# Side-chain edits in a minibinder against a phage family protein

Target, phage family protein: MTDQSIEQEIQAKGKTAARVTPADIEAAIAAEHYFTADEGVVGKFANRLAAEGLGTYPGDLPKRNQQLSLLTFCVLVLRNGFTVTGESACASPENFDAEIGRKIARQNAVNKIWPLMGYELRSKLAAQDDREEHHG

Starting binder: SEEEKRKEEAKETLEFLSLLKSAIETTIEDGVKNGDVDIEYISKLEKIYGKLTEIYIEKYILS

This is the structural model for those sequences.
């Protein structure tokens, strides 16, 4: 049963009480960042030089590890400031595709948001029920 | 040989500089996409890139 088929059954049965939707997930995302692992290592080195000053350059550059170019990260920053990560690793350089790697990494990060927002919704509903029962 | 070592070091240095350039471009692209371009940070990275390029030229091209 596909996600669309499940959604159609939900609508047909009138089971549309409060729930987390794909649109809610996308609306919760404030920023997206992508980089490969080797870009992250280079960025760390460059940041160290920026913080310590250009005059502290040691003369030897860090040695590259080509395997790090095959690992793609996605970091999603949610509107409440929380962060989630997703990764995509390619086994062979010949199969690496930067756009595909970013898409997979993003999906893996999004998959972590679903249970977080589901828990948040349940907490809100529990608080609403509590207030309604405590009237008076 | 010493000449082969020197050529390999120069190659590794160029590859690092190319990756640093790519990382700067990625930082700019992310900033534009997210509506938050950190110009001061990017400027610091560009200065580091320029300094390291100058060192590369002095060490492997002009010597």
């Amino acid at each position: 049963m596909t996600d669309q088929s499940i959604e159609q059954e939900i609508q047909a049965k009138g089971k549309t009480a409060a729930r987390v939707t794909p649109a809610d997930i996308e609306a919760a995302i404030a920023a997206e960042h992508y980089f490969t692992a080797d870009e992250g290592v280079v960025g760390k080195f460059a940041n160290r030089l920026a913080a310590e000053g250009l005059g502290t350059y040691p003369g030897d550059l860090p040695k590259r590890n080509q395997q790090l170019s095959l690992l793609t990260f996605c970091v999603l920053v949610l509107r409440n400031g929380f962060t989630v990560t997703g990764e995509s690793a390619c086994a062979s350089p010949e199969n690496f595709d930067a756009e595909i790697g970013r898409k997979i990494a993003r999906q893996n990060a999004v998959n972590k948001i679903w249970p977080l927002m589901g828990y948040e919704l349940r907490s809100k509903l529990a608080a609403q029920d509590d207030r309604e029962e405590h009237h008076g | 040989s010493e000449e082969e070592k020197r050529k390999e070091e120069a190659k590794e240095t160029l590859e690092f500089l190319s990756l640093l350039k790519s990382a700067i471009e990625t930082t700019i692209e992310d900033g534009v996409k997210n509506g938050d371009v950190d110009i001061e940070y990017i400027s610091k990275l560009e200065k580091i890139y320029g300094k390291l390029t100058e060192i590369y030229i002095e060490k492997y091209i002009l010597s």

All structures and binding outcomes described here were predicted by computation, and none was measured in an experiment.

## The end of helix 1 and the target's strand

The first candidate, D30W+N34Q, was predicted to bind more weakly than the starting binder, which remained the template for further edits. Binder N34 had rested on target A31 and hydrogen-bonded to the backbone of E32, while binder D30 grazed target H33 and Y34. Larger side chains may have fitted this strand poorly, but the candidate could not be placed reliably.

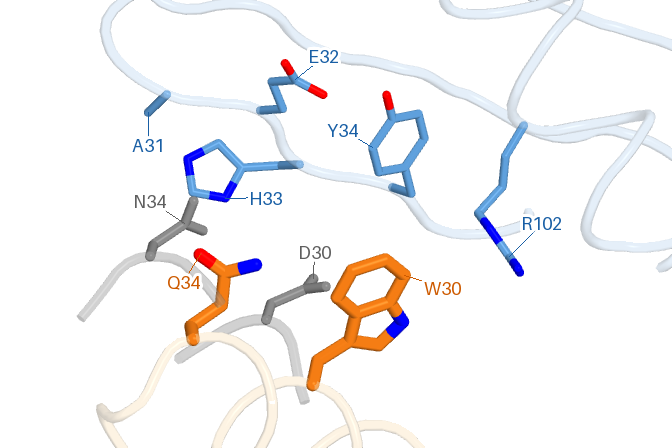
D30W+N34Q is shown with old side chains in gray, new ones in orange, and target A31, E32, H33, Y34 and R102 in blue. In every panel, a dashed line is a polar contact in that particular model; the text follows the consensus of the predictions, so the two can differ.

Predicted affinity also decreased with K33Y+I55V. In the template, K33 formed a salt bridge with target E32, and I55, on helix 2, lay against target Y57. The edits removed a charge and shortened a hydrophobic side chain, but with no dependable model of the complex, neither could be singled out.

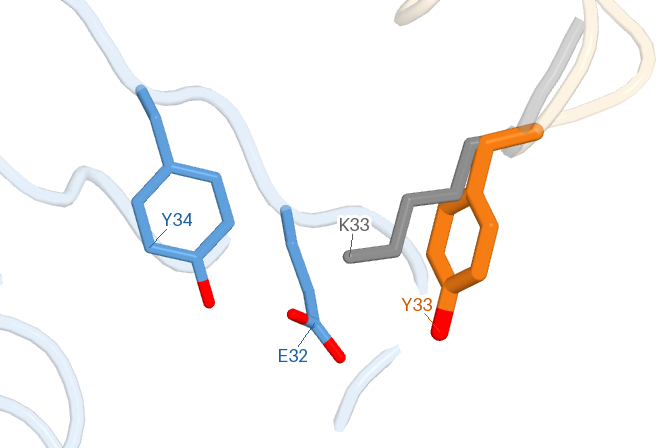
K33Y is overlaid on the template's pose beside target E32 and Y34.

F16R+K33R was expected to give a weaker binder. Binder F16, earlier in helix 1, had sat among target V42, F45, L61 and P62. The new pose was uncertain, but a charge in that nonpolar patch seemed a likelier cause than exchanging one basic residue for another near target E32.

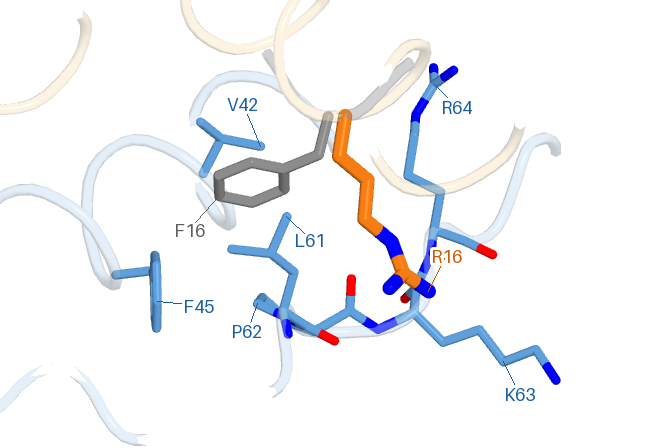
F16R is superimposed on the template near target V42, F45, L61 and P62.

The pair N34D+K47R was predicted to be damaging and yielded no trustworthy pose. Binder K47 had made no consistent contact, so suspicion fell on N34D. Aspartate lacks the amide hydrogens with which asparagine could bond to the backbone of target E32, and it would bring a negative charge close to that glutamate.

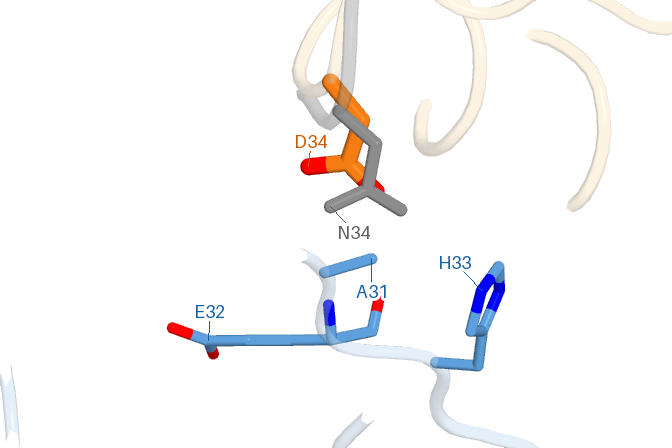
N34D is laid onto the template's pose alongside target A31, E32 and H33.

## Contacts along the target's helix

With I48V alone, predicted affinity increased greatly, and this candidate became the template. On binder helix 2, isoleucine had touched target A46, L49, A50 and L54, whereas valine kept only L49 and A50. Elsewhere, binder L20 reached target A46 and binder K33 settled against target E32, although binder L52 left target L61. Removing one methylene group may have let the helices seat more comfortably.

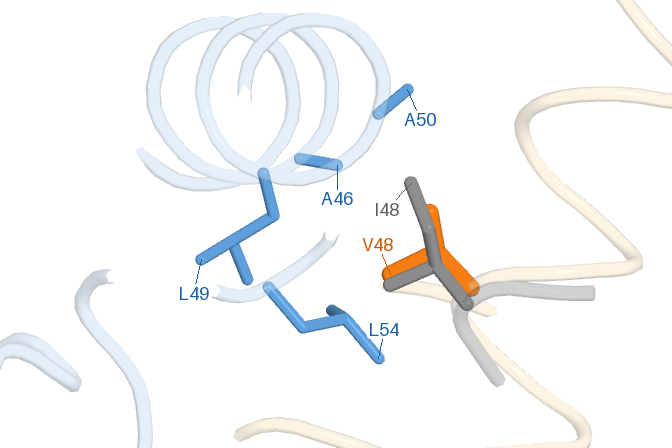
I48V is shown with target A46, L49, A50 and L54.

Against this new template, D30A+Y41M was predicted to bind far more weakly. Binder D30 had leaned on target H33 and hydrogen-bonded to the backbone of Y34, while binder Y41 both touched and hydrogen-bonded to target N47. Neither new side chain was suited to keeping those bonds, a possible explanation that the candidate's uncertain pose could not confirm.

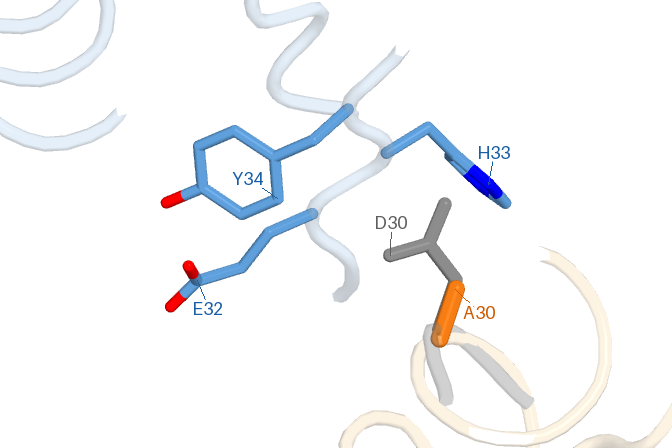
D30A is overlaid on the template near target E32, H33 and Y34.

A large decrease in predicted affinity also followed F16M+Y41D. The binder lost one aromatic ring from the patch around target V42 and F45, and another from beside target N47. No reliable complex emerged. Methionine at least stayed hydrophobic, whereas aspartate was probably too short to replace tyrosine, but their effects were not separated.

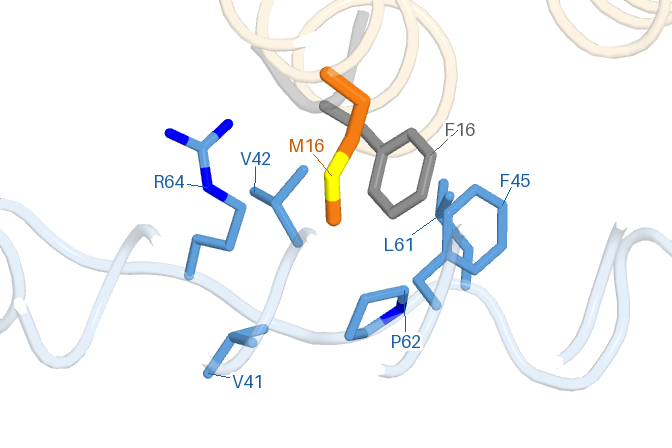
F16M is shown among target V42, F45, L61, P62 and R64.

The candidate carrying E15D+N34T was expected to be a much weaker binder. Binder E15 had only brushed target R64, while binder N34 lay against target A31 and E32 and bonded to the latter's backbone. The shorter, branched threonine may have been unable to reach the strand, although the binding geometry remained unresolved.

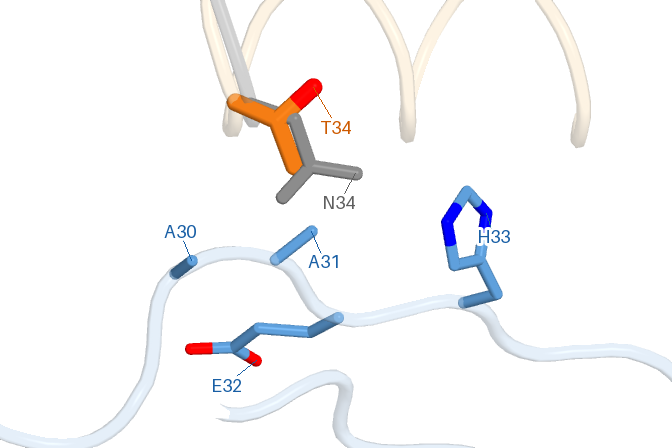
N34T is superimposed on the template beside target A30, A31, E32 and H33.

L19K+K44R was predicted to be severely damaging. Binder L19 had covered target D38, E39 and V42, whereas binder K44 scarcely met target A50. Lysine might seem a match for the two acidic residues, yet no convincing pose resulted. The site may have needed a compact side chain against target V42 more than a complementary charge.

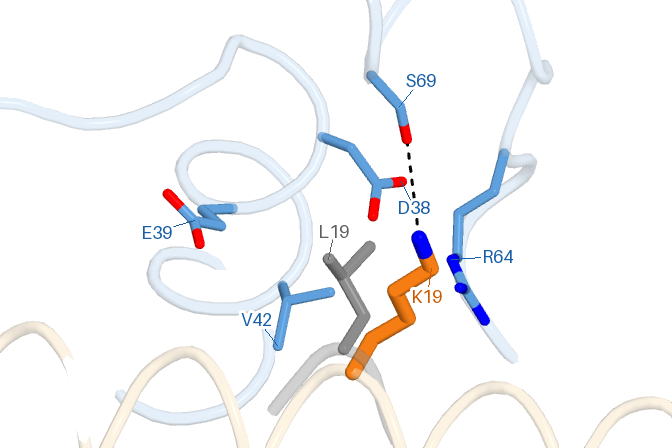
L19K is shown with target D38, E39, V42, R64 and S69.

The single edit V48L sharply decreased predicted affinity. Leucine retained target L49 and reached A46 and L54, but gave up A50. On helix 1, binder L20 and A23 also lost touch with target A46 and E39, respectively. Since both leucine and isoleucine fared much worse than valine, extra bulk here probably disturbed the fit of the wider interface.

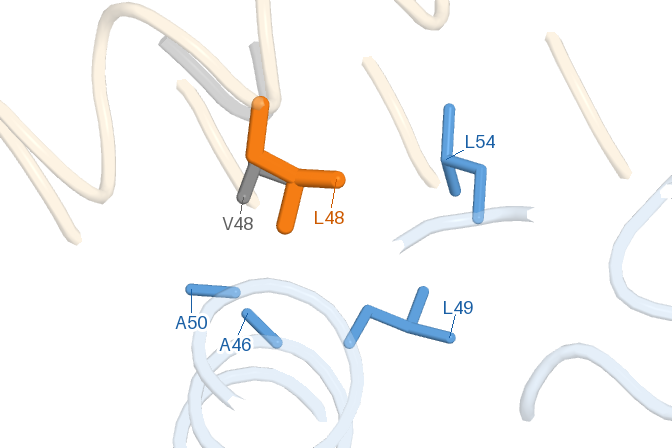
V48L is shown beside target A46, L49, A50 and L54.

## The polar contacts around target Y34 and N47

D30N+K33R was predicted to bind more tightly, and both edits entered the template. Binder N30 preserved the contact with target H33 and the bond to the Y34 backbone, and added packing against Y34. Binder R33 also lay on target Y34, where lysine had touched E32, despite approaching the like charge of target R102. Binder T26 gained target F35 and E39, while binder L20 lost target A46. Closer packing around the tyrosine plausibly outweighed the repulsion, though neither edit could be credited alone.

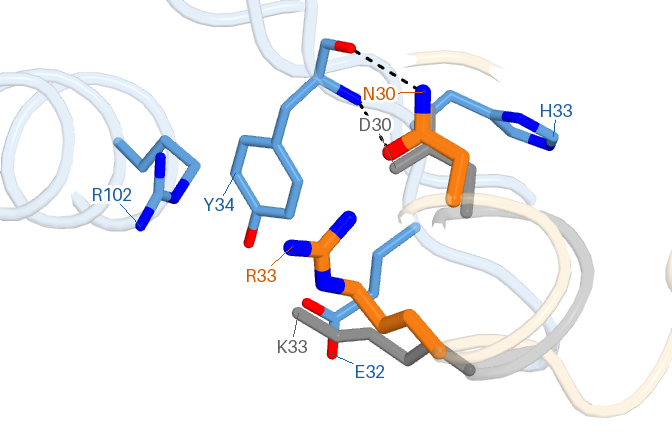
D30N+K33R is shown with target E32, H33, Y34 and R102.

Predicted affinity fell steeply with Y41L+K51L. In the template, Y41 hydrogen-bonded to target N47 and K51 rested on target L54. The candidate could not be positioned with confidence, but leucine cannot form that side-chain bond. Every candidate replacing binder Y41 had fared badly, suggesting that it mattered, although each carried a second edit.

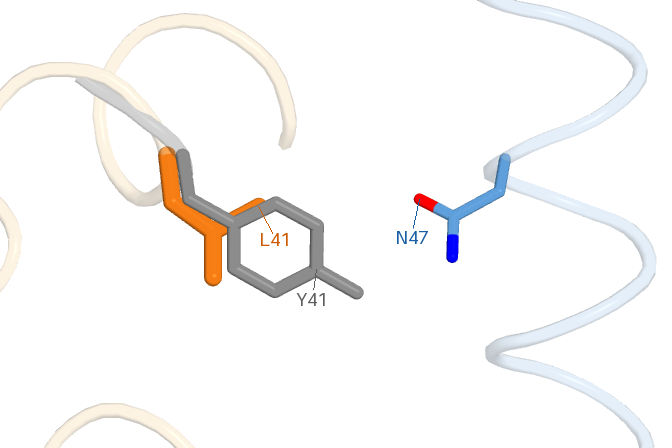
Y41L is laid onto the template's pose next to target N47.

N34H was expected to weaken binding. Histidine reproduced the asparagine's contacts with target A31 and E32, including the backbone hydrogen bond, so local contacts did not explain the result. The bond between binder Y41 and target N47 disappeared, however, perhaps because accommodating the ring shifted the binder.

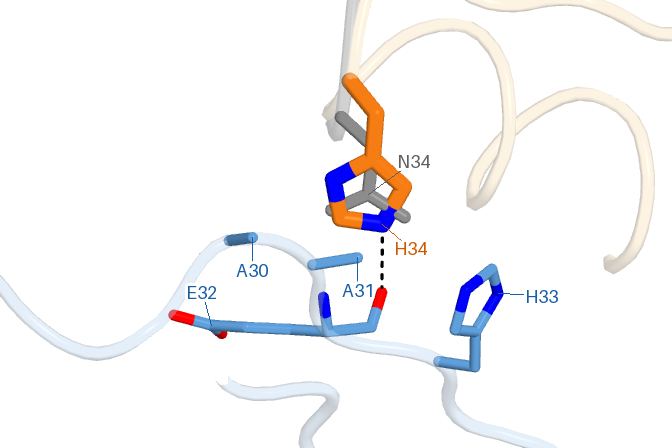
N34H is shown alongside target A30, A31, E32 and H33.

R33P was predicted to be highly damaging. Arginine had lain against target Y34, whereas proline made no lasting contact. Binder T13 and N34 lost their packing against target Y57 and E32, respectively, and target N47 hydrogen-bonded to binder K44 instead of Y41. Proline lacks a backbone amide hydrogen and probably distorted the end of helix 1.

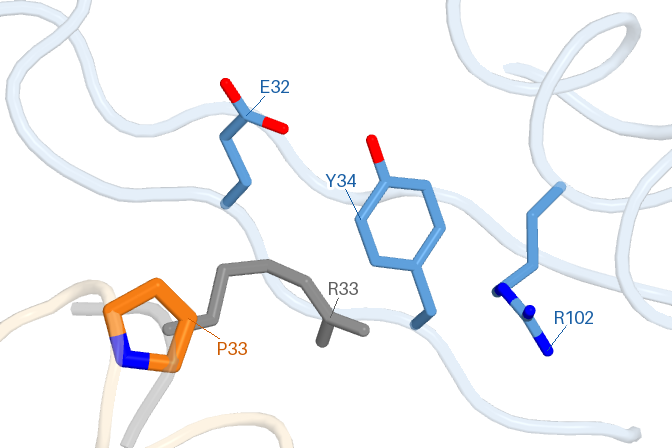
R33P is shown near target E32, Y34 and R102.

## The middle of helix 1

L19T+A23L was predicted to be advantageous and was carried into the template. Binder T19 kept leucine's contacts with target D38, E39 and V42 and added a hydrogen bond to D38. Binder L23, like the alanine before it, touched target E39. On helix 2, V48 gained target A46 and L52 gained target L49, although binder T13 lost a hydrogen bond to target Y57 and binder N30 lost its packing against target Y34. Threonine's hydroxyl and methyl groups appeared to suit this partly acidic, partly nonpolar site, but the larger L23 may also have contributed.

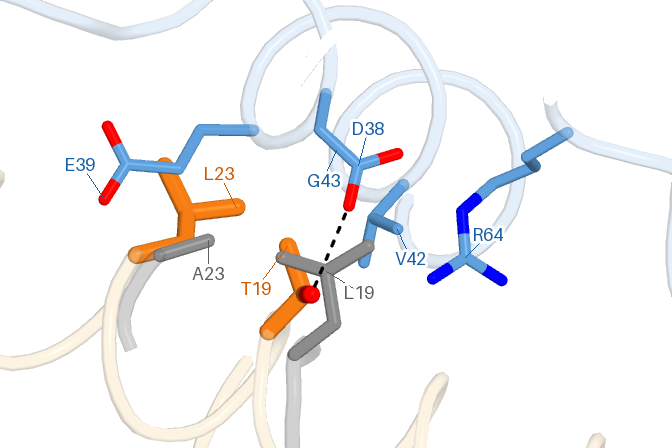
L19T+A23L is shown with target D38, E39, V42, G43 and R64.

F16V+N30D was predicted to be tolerated, with affinity essentially unchanged, and the template was retained. Binder V16 kept target P62 and R64 but no longer reached V42, F45 or L61, while binder D30 made the same contacts as asparagine. Binder T13 and T26 also lost packing. A new salt bridge between binder E15 and target R64 may have offset these losses.

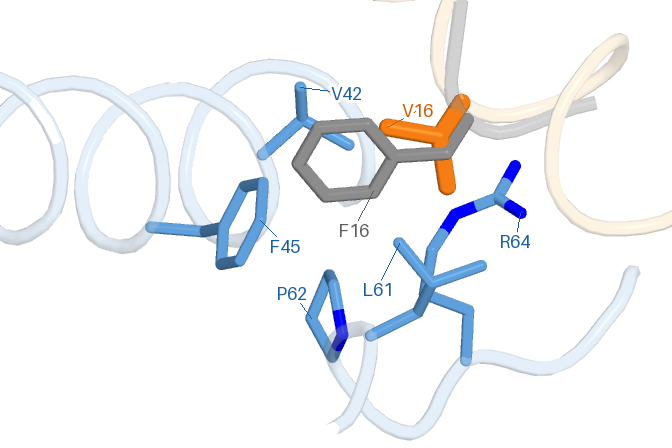
F16V is shown among target V42, F45, L61, P62 and R64.

## The interface as a whole

The best design combined L19T+A23L+D30N+K33R+I48V. Its interface was modelled with confidence, and it was predicted to bind far more tightly than the starting binder.

Final binder: SEEEKRKEEAKETLEFLSTLKSLIETTIENGVRNGDVDIEYISKLEKVYGKLTEIYIEKYILS

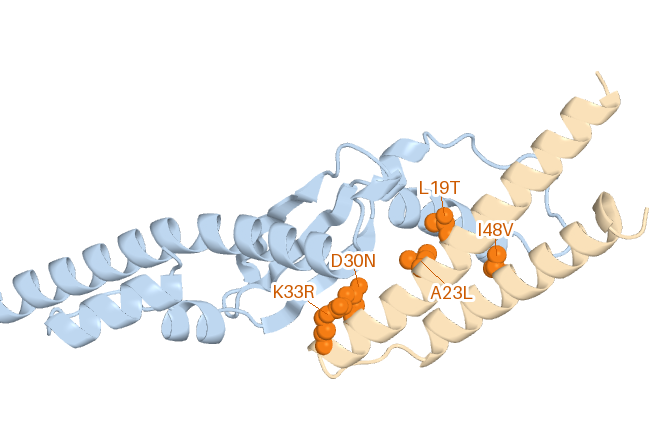
The final complex is shown with the target in pale blue, the binder in pale orange, and side chains that differ from the start as orange spheres.

On binder helix 2, the predictions most clearly favored a small hydrophobic residue, valine, at position 48, facing target A46, L49, A50 and L54. They also supported keeping binder Y41 against target N47. On helix 1, they favored T19 together with L23 beside target D38 and E39, with binder S22 and T26 hydrogen-bonding to E39. Binder position 16 appeared to prefer a nonpolar side chain, though not necessarily an aromatic one. Along the target's strand, the preferred binder residues were N30 and N34, which bonded to the backbone, and R33, which lay on target Y34.

The predictions argued directly against leucine or isoleucine at binder position 48, proline at 33 and histidine at 34. Less certainly, because the evidence came from paired edits, they disfavored a positive charge at 16 or 19, the other replacements tried for N34, and the loss of Y41.